Substitutions in a minibinder against a Thermoprotei transcriptional regulator

The target is a transcriptional regulator from Thermoprotei, possibly just one domain of it: MSFLPTPEDIKLLRKKAGLTQRELAKRACVSQSLIARIEAGTVDPRLSTLRRILKVLEESITEGTKAGDVMNSPVVYVQPEDSVEKAIKLMWKHGFSQLPVIKDDKVIGTVKEDDVLRALIREGDAILKEPVEKIMSDALPIISVNERIDVVVKILSQGVPAVLVADRGRVVGIITKTDIIAKKVRLLLHRLYEERKEEREETCTHVPK

The starting binder is: MSEEEARAYAKLYLYLLRKAKQKYRRAVASGAPEAEVRRLENQFRQLKDRVRQWLDRHPQFRPEFEEALR

The predicted pose of the binder on its target:
């Protein structure tokens, strides 16, 4: 993949966003003829113009993506009666730092790696044989399978480690921060992170003396 | 405790030690609040103490823990 998008990359992204050249031009505040020339490879846009176009494409692709498009299924979970040992082994096996606690299709809480750690420190290895309900914390947020991915990204950016995805009252999936980074919307997350980094660096560079 | 069960617990303790150490190190690297860094450091230290007590009862596993306990 090149450092900069090719004309064909821009055309492909526009089609993925579901935008005509006219719609992209309108949203990016450029002429339709400029979009056409860029896609044909007959003009090289200024970097600032290219960034505006790419921002529009990222936003539009995100608007069309739903939680169900990126979620992991089936959900790995434990029941409240399951041992702490079972829960931590499942976390280790799958590389998870938390598991939902579910009984009769209802989300009751969350068992987190940190909960296990605190309980182990406090009570010793006897806690490993106890039921997870003894040490679990509150349930993760639950969202609709039809929820827009940008809402999911906002929830995850606020410090929530994962969200559960429900369809018709049943948990059908889970989305973590890693899933967002590694899957269909990593470009948007990466872009937002880079913008915050640039703002922080500018603030730091005007330090007196 | 059976040898098979003890080995399973050893693997779990190694996993937990590595995760606690990583969490502490990330908090330091990210400039987390001093109180949070202290909390994570204490948590890691307390876990090490628990694991050392367990290793006193299962000394055959001590060599496997040398790096994780640093």
């Amino acid at each position: 993949m090149s450092f900069l998008p090719t004309p064909e990359d821009i055309k492909l992204l526009r089609k993925k966003a579901g935008l005509t050249q006219r719609e992209l031009a309108k949203r990016a505040c450029v002429s339709q003829s400029l979009i056409a020339r860029i896609e044909a490879g007959t003009v090289d846009p200024r970097l600032s113009t290219l960034r505006r176009i790419l921002k529009v494409l990222e936003e539009s692709i995100t608007e069309g993506t739903k939680a169900g498009d990126v979620m992991n299924s089936p959900v790995v979970y434990v029941q409240p009666e399951d041992s702490v040992e079972k829960a931590i082994k499942l976390m280790w096996k799958h590389g998870f730092s938390q598991l939902p606690v579910i009984k009769d299709d209802k989300v009751i809480g969350t068992v987190k790696e940190d909960d296990v750690l605190r309980a182990l420190i406090r009570e010793g290895d006897a806690i490993l044989k106890e039921p997870v309900e003894k040490i679990m914390s509150d349930a993760l947020p639950i969202i609709s399978v039809n929820e827009r991915i940008d809402v999911v990204v906002k929830i995850l950016s606020q410090g929530v480690p994962a969200v559960l995805v429900a369809d018709r009252g049943r948990v059908v999936g889970i989305i973590t921060k890693t899933d967002i980074i590694a899957k269909k919307v990593r470009l948007l997350l990466h872009r937002l992170y880079e913008e915050r980094k640039e703002e922080r660096e500018e603030t730091c560079t005007h330090v007196p003396k | 405790m059976s040898e098979e069960e003890a080995r399973a617990y050893a693997k779990l303790y190694l996993y937990l030690l590595r995760k606690a150490k990583q969490k502490y190190r990330r908090a330091v690297a990210s400039g987390a609040p001093e109180a949070e860094v202290r909390r994570l450091e204490n948590q890691f230290r307390q876990l090490k103490d628990r694991v050392r007590q367990w290793l006193d009862r299962h000394p055959q596993f001590r060599p496997e823990f040398e790096e994780a306990l640093r």

All structures and outcomes here come from model predictions, and none from experiment.

The first step makes two substitutions in the binder, L12→M and Q43→L. With both applied, predicted binding is greatly reduced. L12 on helix 1 packs against the target's I88, and Q43 on helix 2 against its L117. The variant has no reliable pose, so there are no new contacts to inspect, and I can't divide the blame.

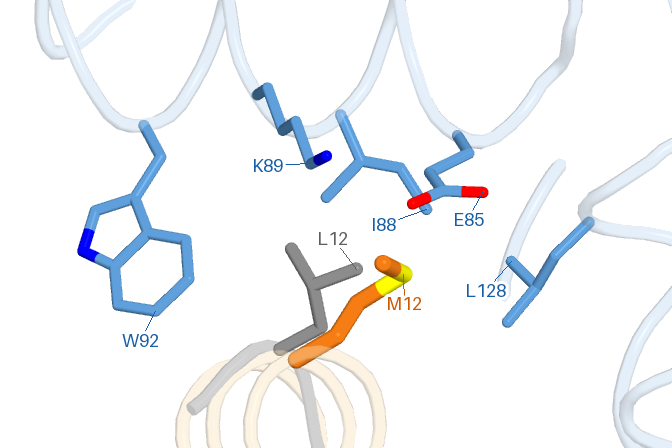
L12→M near target E85, I88, K89, W92 and L128, with the old side chain gray, the new one orange and target residues blue. Throughout, dashed lines are the polar contacts of just the one model drawn; the text counts only contacts that most of the models share.

Per the model, R50→Q probably impairs recognition of the target. R50 on helix 2 hydrogen-bonds to the backbone of target I121 and R122 and rests against G124, at the end of a helix. Exposed carbonyls there suit a long, positive hydrogen-bond donor. Glutamine is shorter and neutral, which may explain why the model cannot place this variant confidently.

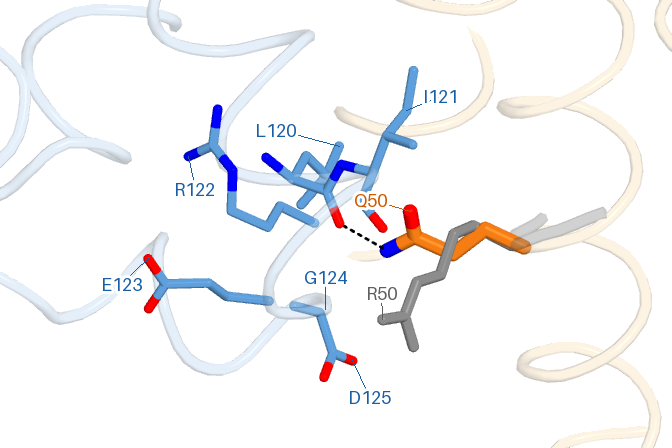
R50→Q beside the target stretch from L120 to D125.

It would seem that K19→N with L47→I leaves predicted affinity much lower. Binder K19 only grazes target E113, whereas L47 packs on L117 and I121. Isoleucine branches nearer the backbone and might fit that surface poorly, but asparagine also removes a charge and favors helices less. No dependable pose emerges to help distinguish them.

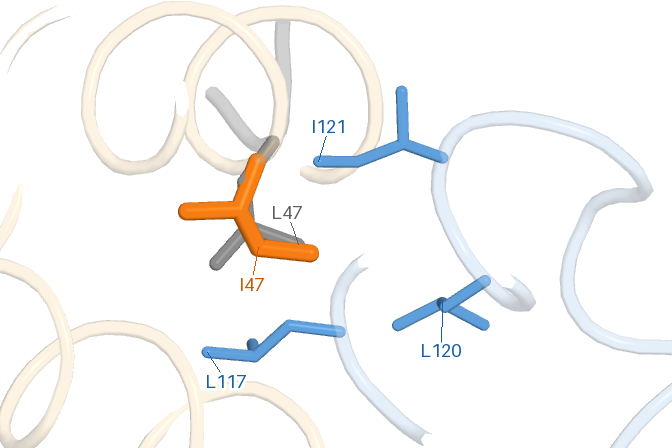
L47→I with target L117, L120 and I121.

Here's my read on M1→R plus Q43→Y: probably a large loss in predicted affinity. The binder's first residue hardly reaches target D125, while Q43 lies against L117. A bulky ring at 43 is the more obvious suspect, though the substitutions come together and the variant's placement is uncertain.

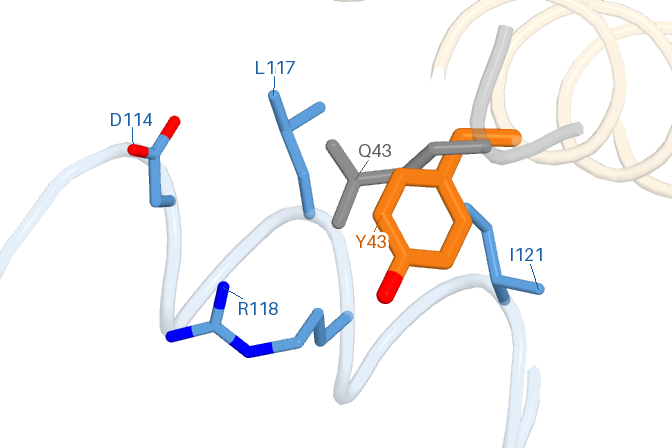
Q43→Y with target D114, L117, R118 and I121.

Relative to the running best, still the starting binder, L16→N with A20→N greatly weakens the modelled association. On helix 1, L16 packs against target I88 and A20 brushes L117. No trustworthy pose remains. Both substitutions point polar amides at hydrophobic side chains, where shedding water would presumably cost more than it returns.

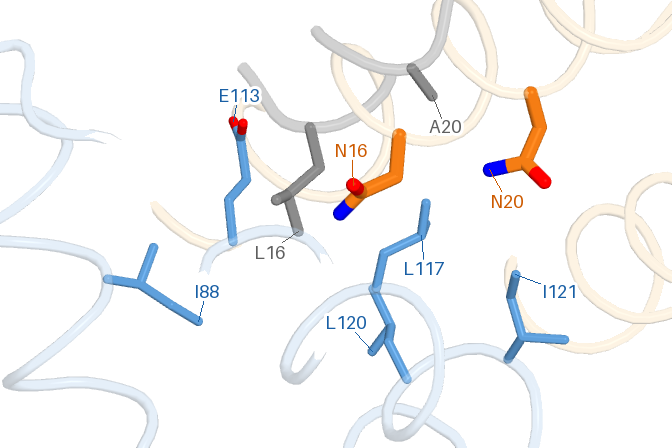
L16→N and A20→N with target I88, E113, L117, L120 and I121.

With Q43→S applied on its own, predicted binding is reduced. The pose is again uncertain, but this time only position 43 has changed. Serine may simply be too short to cover target L117 as glutamine does.

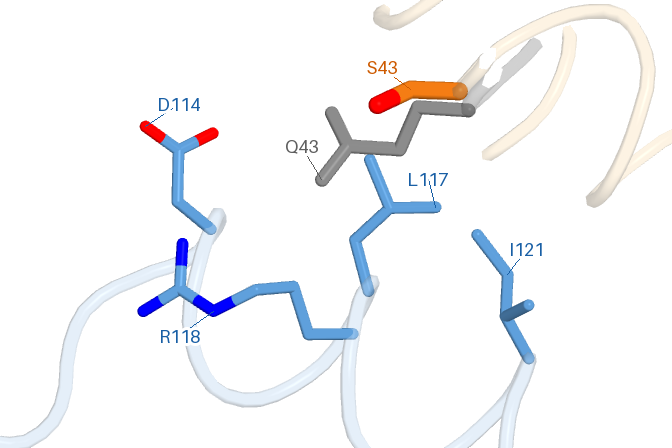
Q43→S with target D114, L117, R118 and I121.

Per the model, K11→R together with Q46→M probably impairs recognition. Binder K11 lies against target W92, and Q46 against I121. Arginine on an indole and methionine on an isoleucine both sound reasonable, so these contacts don't explain the result, and the variant offers no firm pose. None of the substitutions so far is kept.

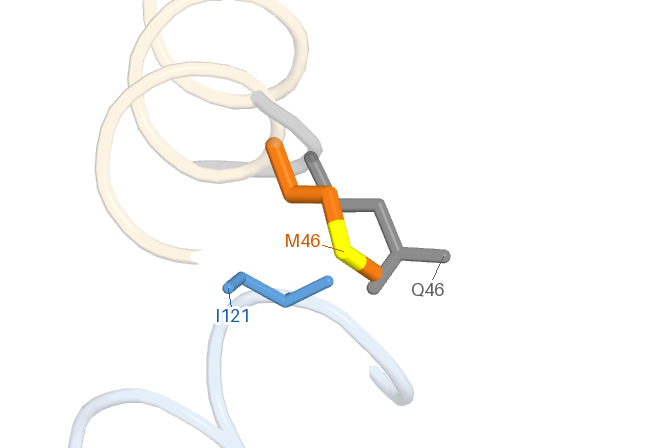
Q46→M next to target I121.

It would seem that K23→R leaves predicted affinity higher. K23 on helix 1 forms a salt bridge with target D114, and arginine keeps it while also packing against that residue. Its broad, flat guanidinium group may engage the carboxylate more fully. Elsewhere, binder L12 gains contact with E85 and L47 loses contact with L117. This becomes the running best.

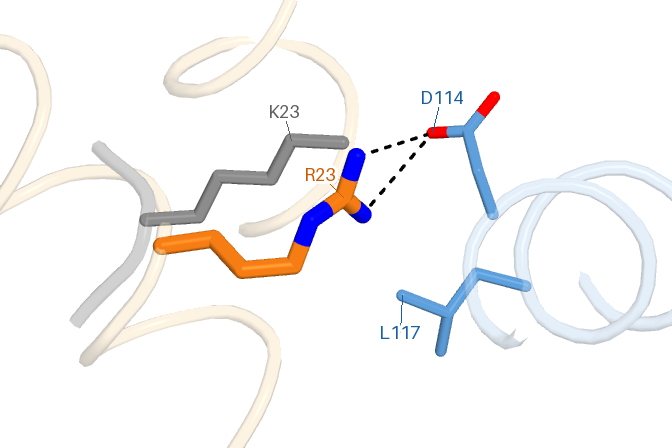
K23→R with target D114 and L117.

Here's my read on K19→Y plus Q43→E: probably a gain in predicted affinity. In the running best, K19 packs on and salt-bridges target E113. Tyrosine gives up the charge but spreads across E113, D114 and L117, and hydrogen-bonds to D114. Meanwhile, Q43 trades its hydrogen bond to D114 and contact with L117 for a glutamate that pairs with R118 and packs on I121.

Both fits make sense on a surface mixing charged and hydrophobic groups, and neither can take sole credit. Binder L47 also regains L117, although L16 loses it and R23 now sits near the like-charged R118. Both substitutions are carried forward.

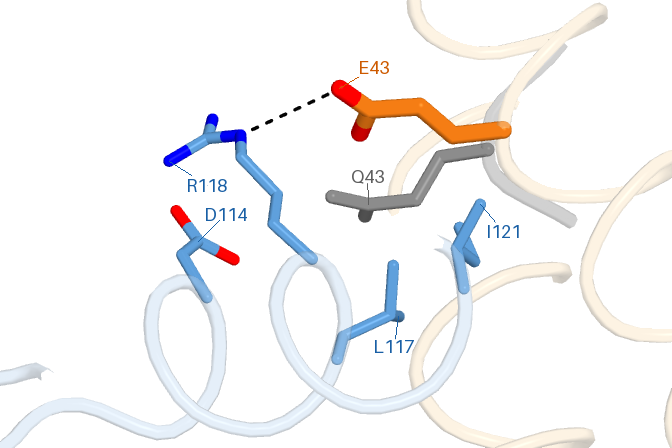
Q43→E with target D114, L117, R118 and I121.

Relative to the running best, L16→R greatly weakens the modelled association. Leucine packs on target I88, whereas arginine lies against W92, with the binder in a different pose. My inference is that the original site tolerates a buried charge poorly, which fits the earlier result involving asparagine here.

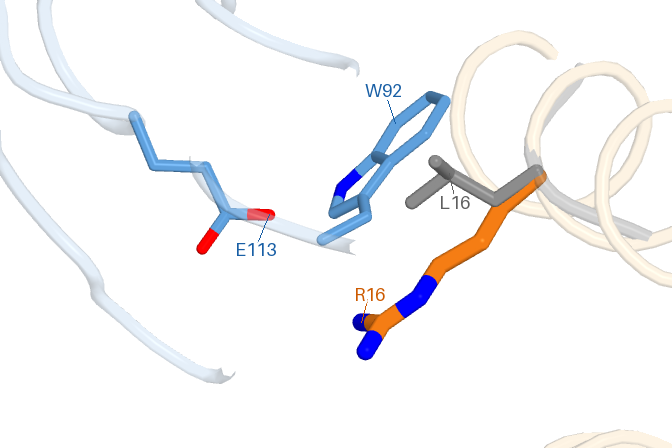
L16→R with target W92 and E113, the old binder superimposed on the new pose.

With L47→E applied, predicted binding is sharply reduced. Leucine covers target L117 and I121, and the glutamate variant has no convincing pose. A carboxylate against those two hydrocarbon side chains would likely lose its hydration without finding a partner.

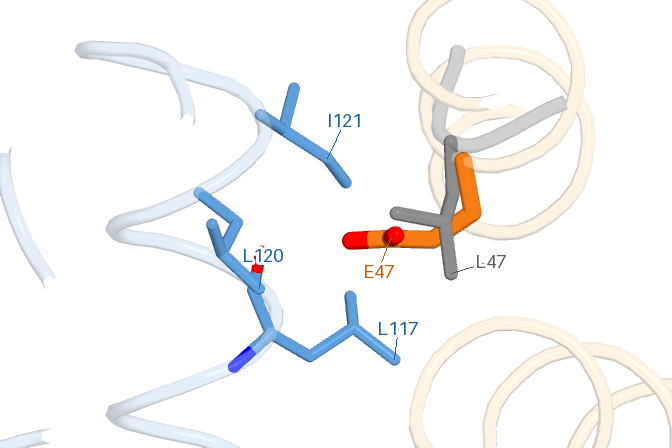
L47→E with target L117, L120 and I121, the variant superimposed on the earlier design's pose.

Per the model, L16→F probably enhances recognition. Where leucine touches only target I88, phenylalanine reaches I88, E113, V116, L117 and L120. This suggests a largely hydrophobic pocket that leucine underfills and polar side chains suit badly. Around it, binder L12 picks up L128, A20 packs on L117 and Y13 hydrogen-bonds to D125, while a few contacts lapse, including Y15 with I88 and R50's packing on I121. F16 joins the running best.

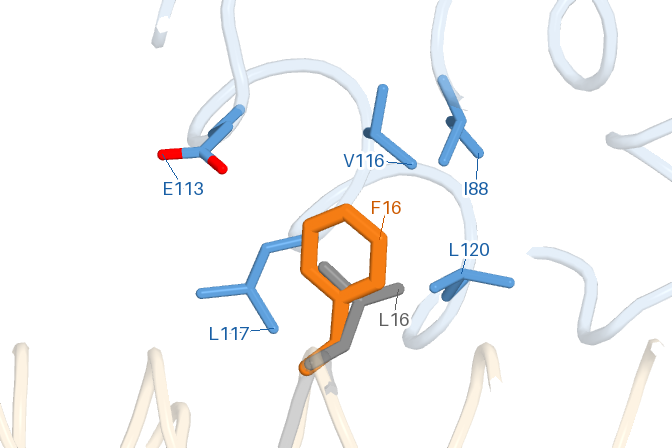
L16→F with target I88, E113, V116, L117 and L120, the old binder superimposed on the new pose.

It would seem that L12→F leaves predicted affinity about where it was. Leucine already contacts target I88, W92 and L128. Phenylalanine keeps those and adds E85 and K89, and binder R50 regains its packing on I121. The ring's added neighbors are charged, so perhaps it buries little more hydrophobic surface. L12 stays.

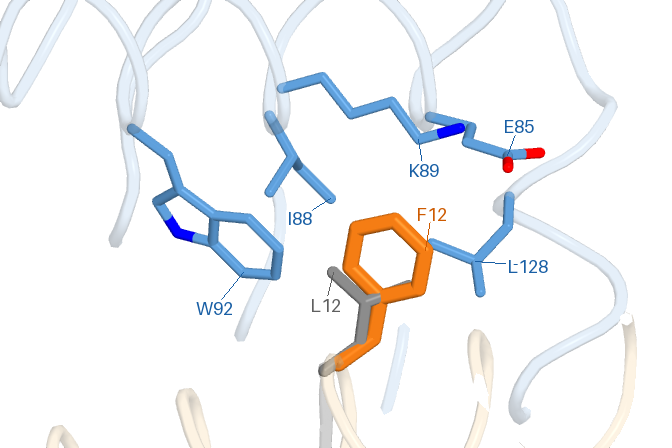
L12→F with target E85, I88, K89, W92 and L128.

Here's my read on A8→E: probably no real difference in predicted affinity. A8 on helix 1 has no consistent target contact, and glutamate only just reaches K89. R50 again picks up I121. Opposite charges meeting loosely at an exposed rim would be expected to add little, and the substitution is not kept.

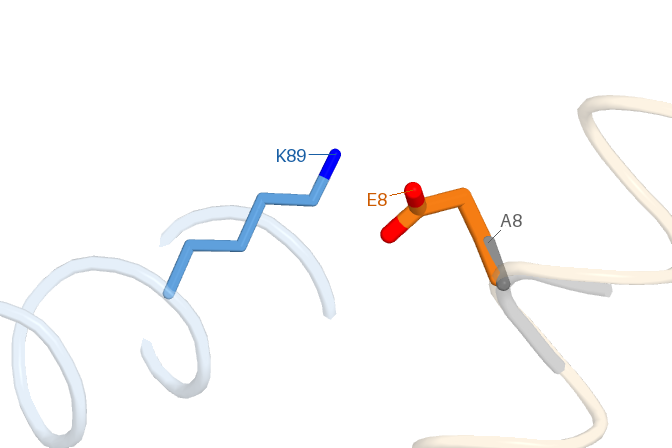
A8→E near target K89.

Relative to the running best, E43→P with R50→W greatly weakens the modelled association. Position 43 shifts its contact from target I121 to L117. Tryptophan at 50 retains only the contact with G124, losing arginine's packing on E123 and its hydrogen bonds to the I121 and R122 backbone. Binder L12 also loses W92. The missing bonds echo R50→Q, but proline could distort helix 2, so either substitution may be responsible.

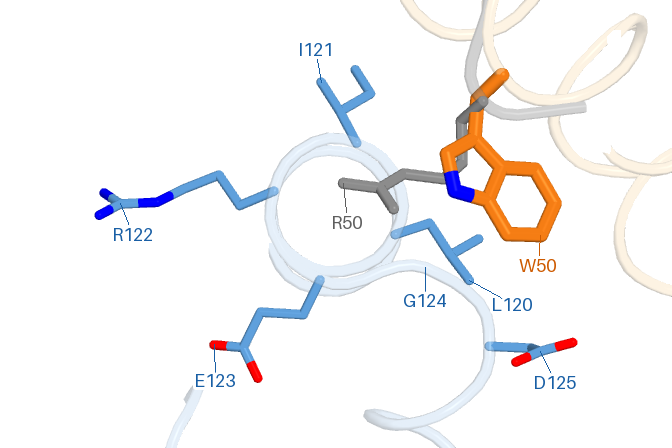
R50→W beside the target stretch from L120 to D125.

The best design overall carries L16→F, K19→Y, K23→R and Q43→E. It is predicted to bind far better than the start, with a confidently modelled interface: MSEEEARAYAKLYLYFLRYAKQRYRRAVASGAPEAEVRRLENEFRQLKDRVRQWLDRHPQFRPEFEEALR

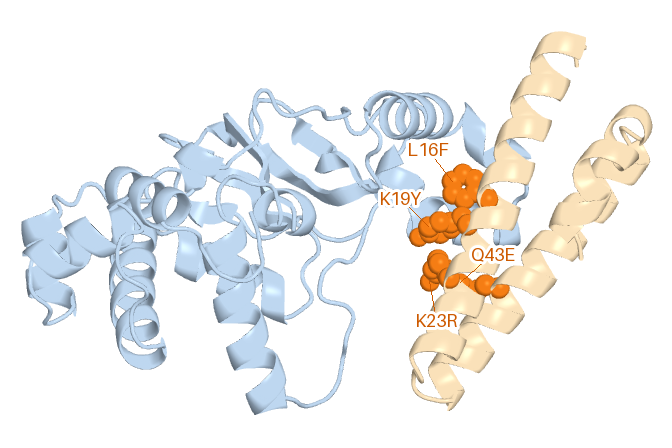
The final complex, with the target pale blue, the binder pale orange and side chains that differ from the start as orange spheres.

For this target, the predictions favor a hydrophobic center: phenylalanine at binder position 16 in the pocket lined by target I88, V116, L117 and L120, and leucine at 47 over L117 and I121. Leucine at 12 is enough for I88, W92 and L128.

Around that center, they favor arginine at 23 for target D114 and arginine at 50 for the I121 and R122 backbone. Tyrosine at 19 and glutamate at 43 are favored as a pair, although E43's salt bridge to R118 does not persist in the final model. Binder Y13 and R57 with target D125, Y15 with E113, and E5 with K129 also contribute contacts, but are never varied.

The predictions argue against burying charge at 16 or 47, shortening 43 to serine, or giving up the backbone hydrogen bonds at 50. Extra bulk at 12 and a rim charge at 8 bring no computed benefit.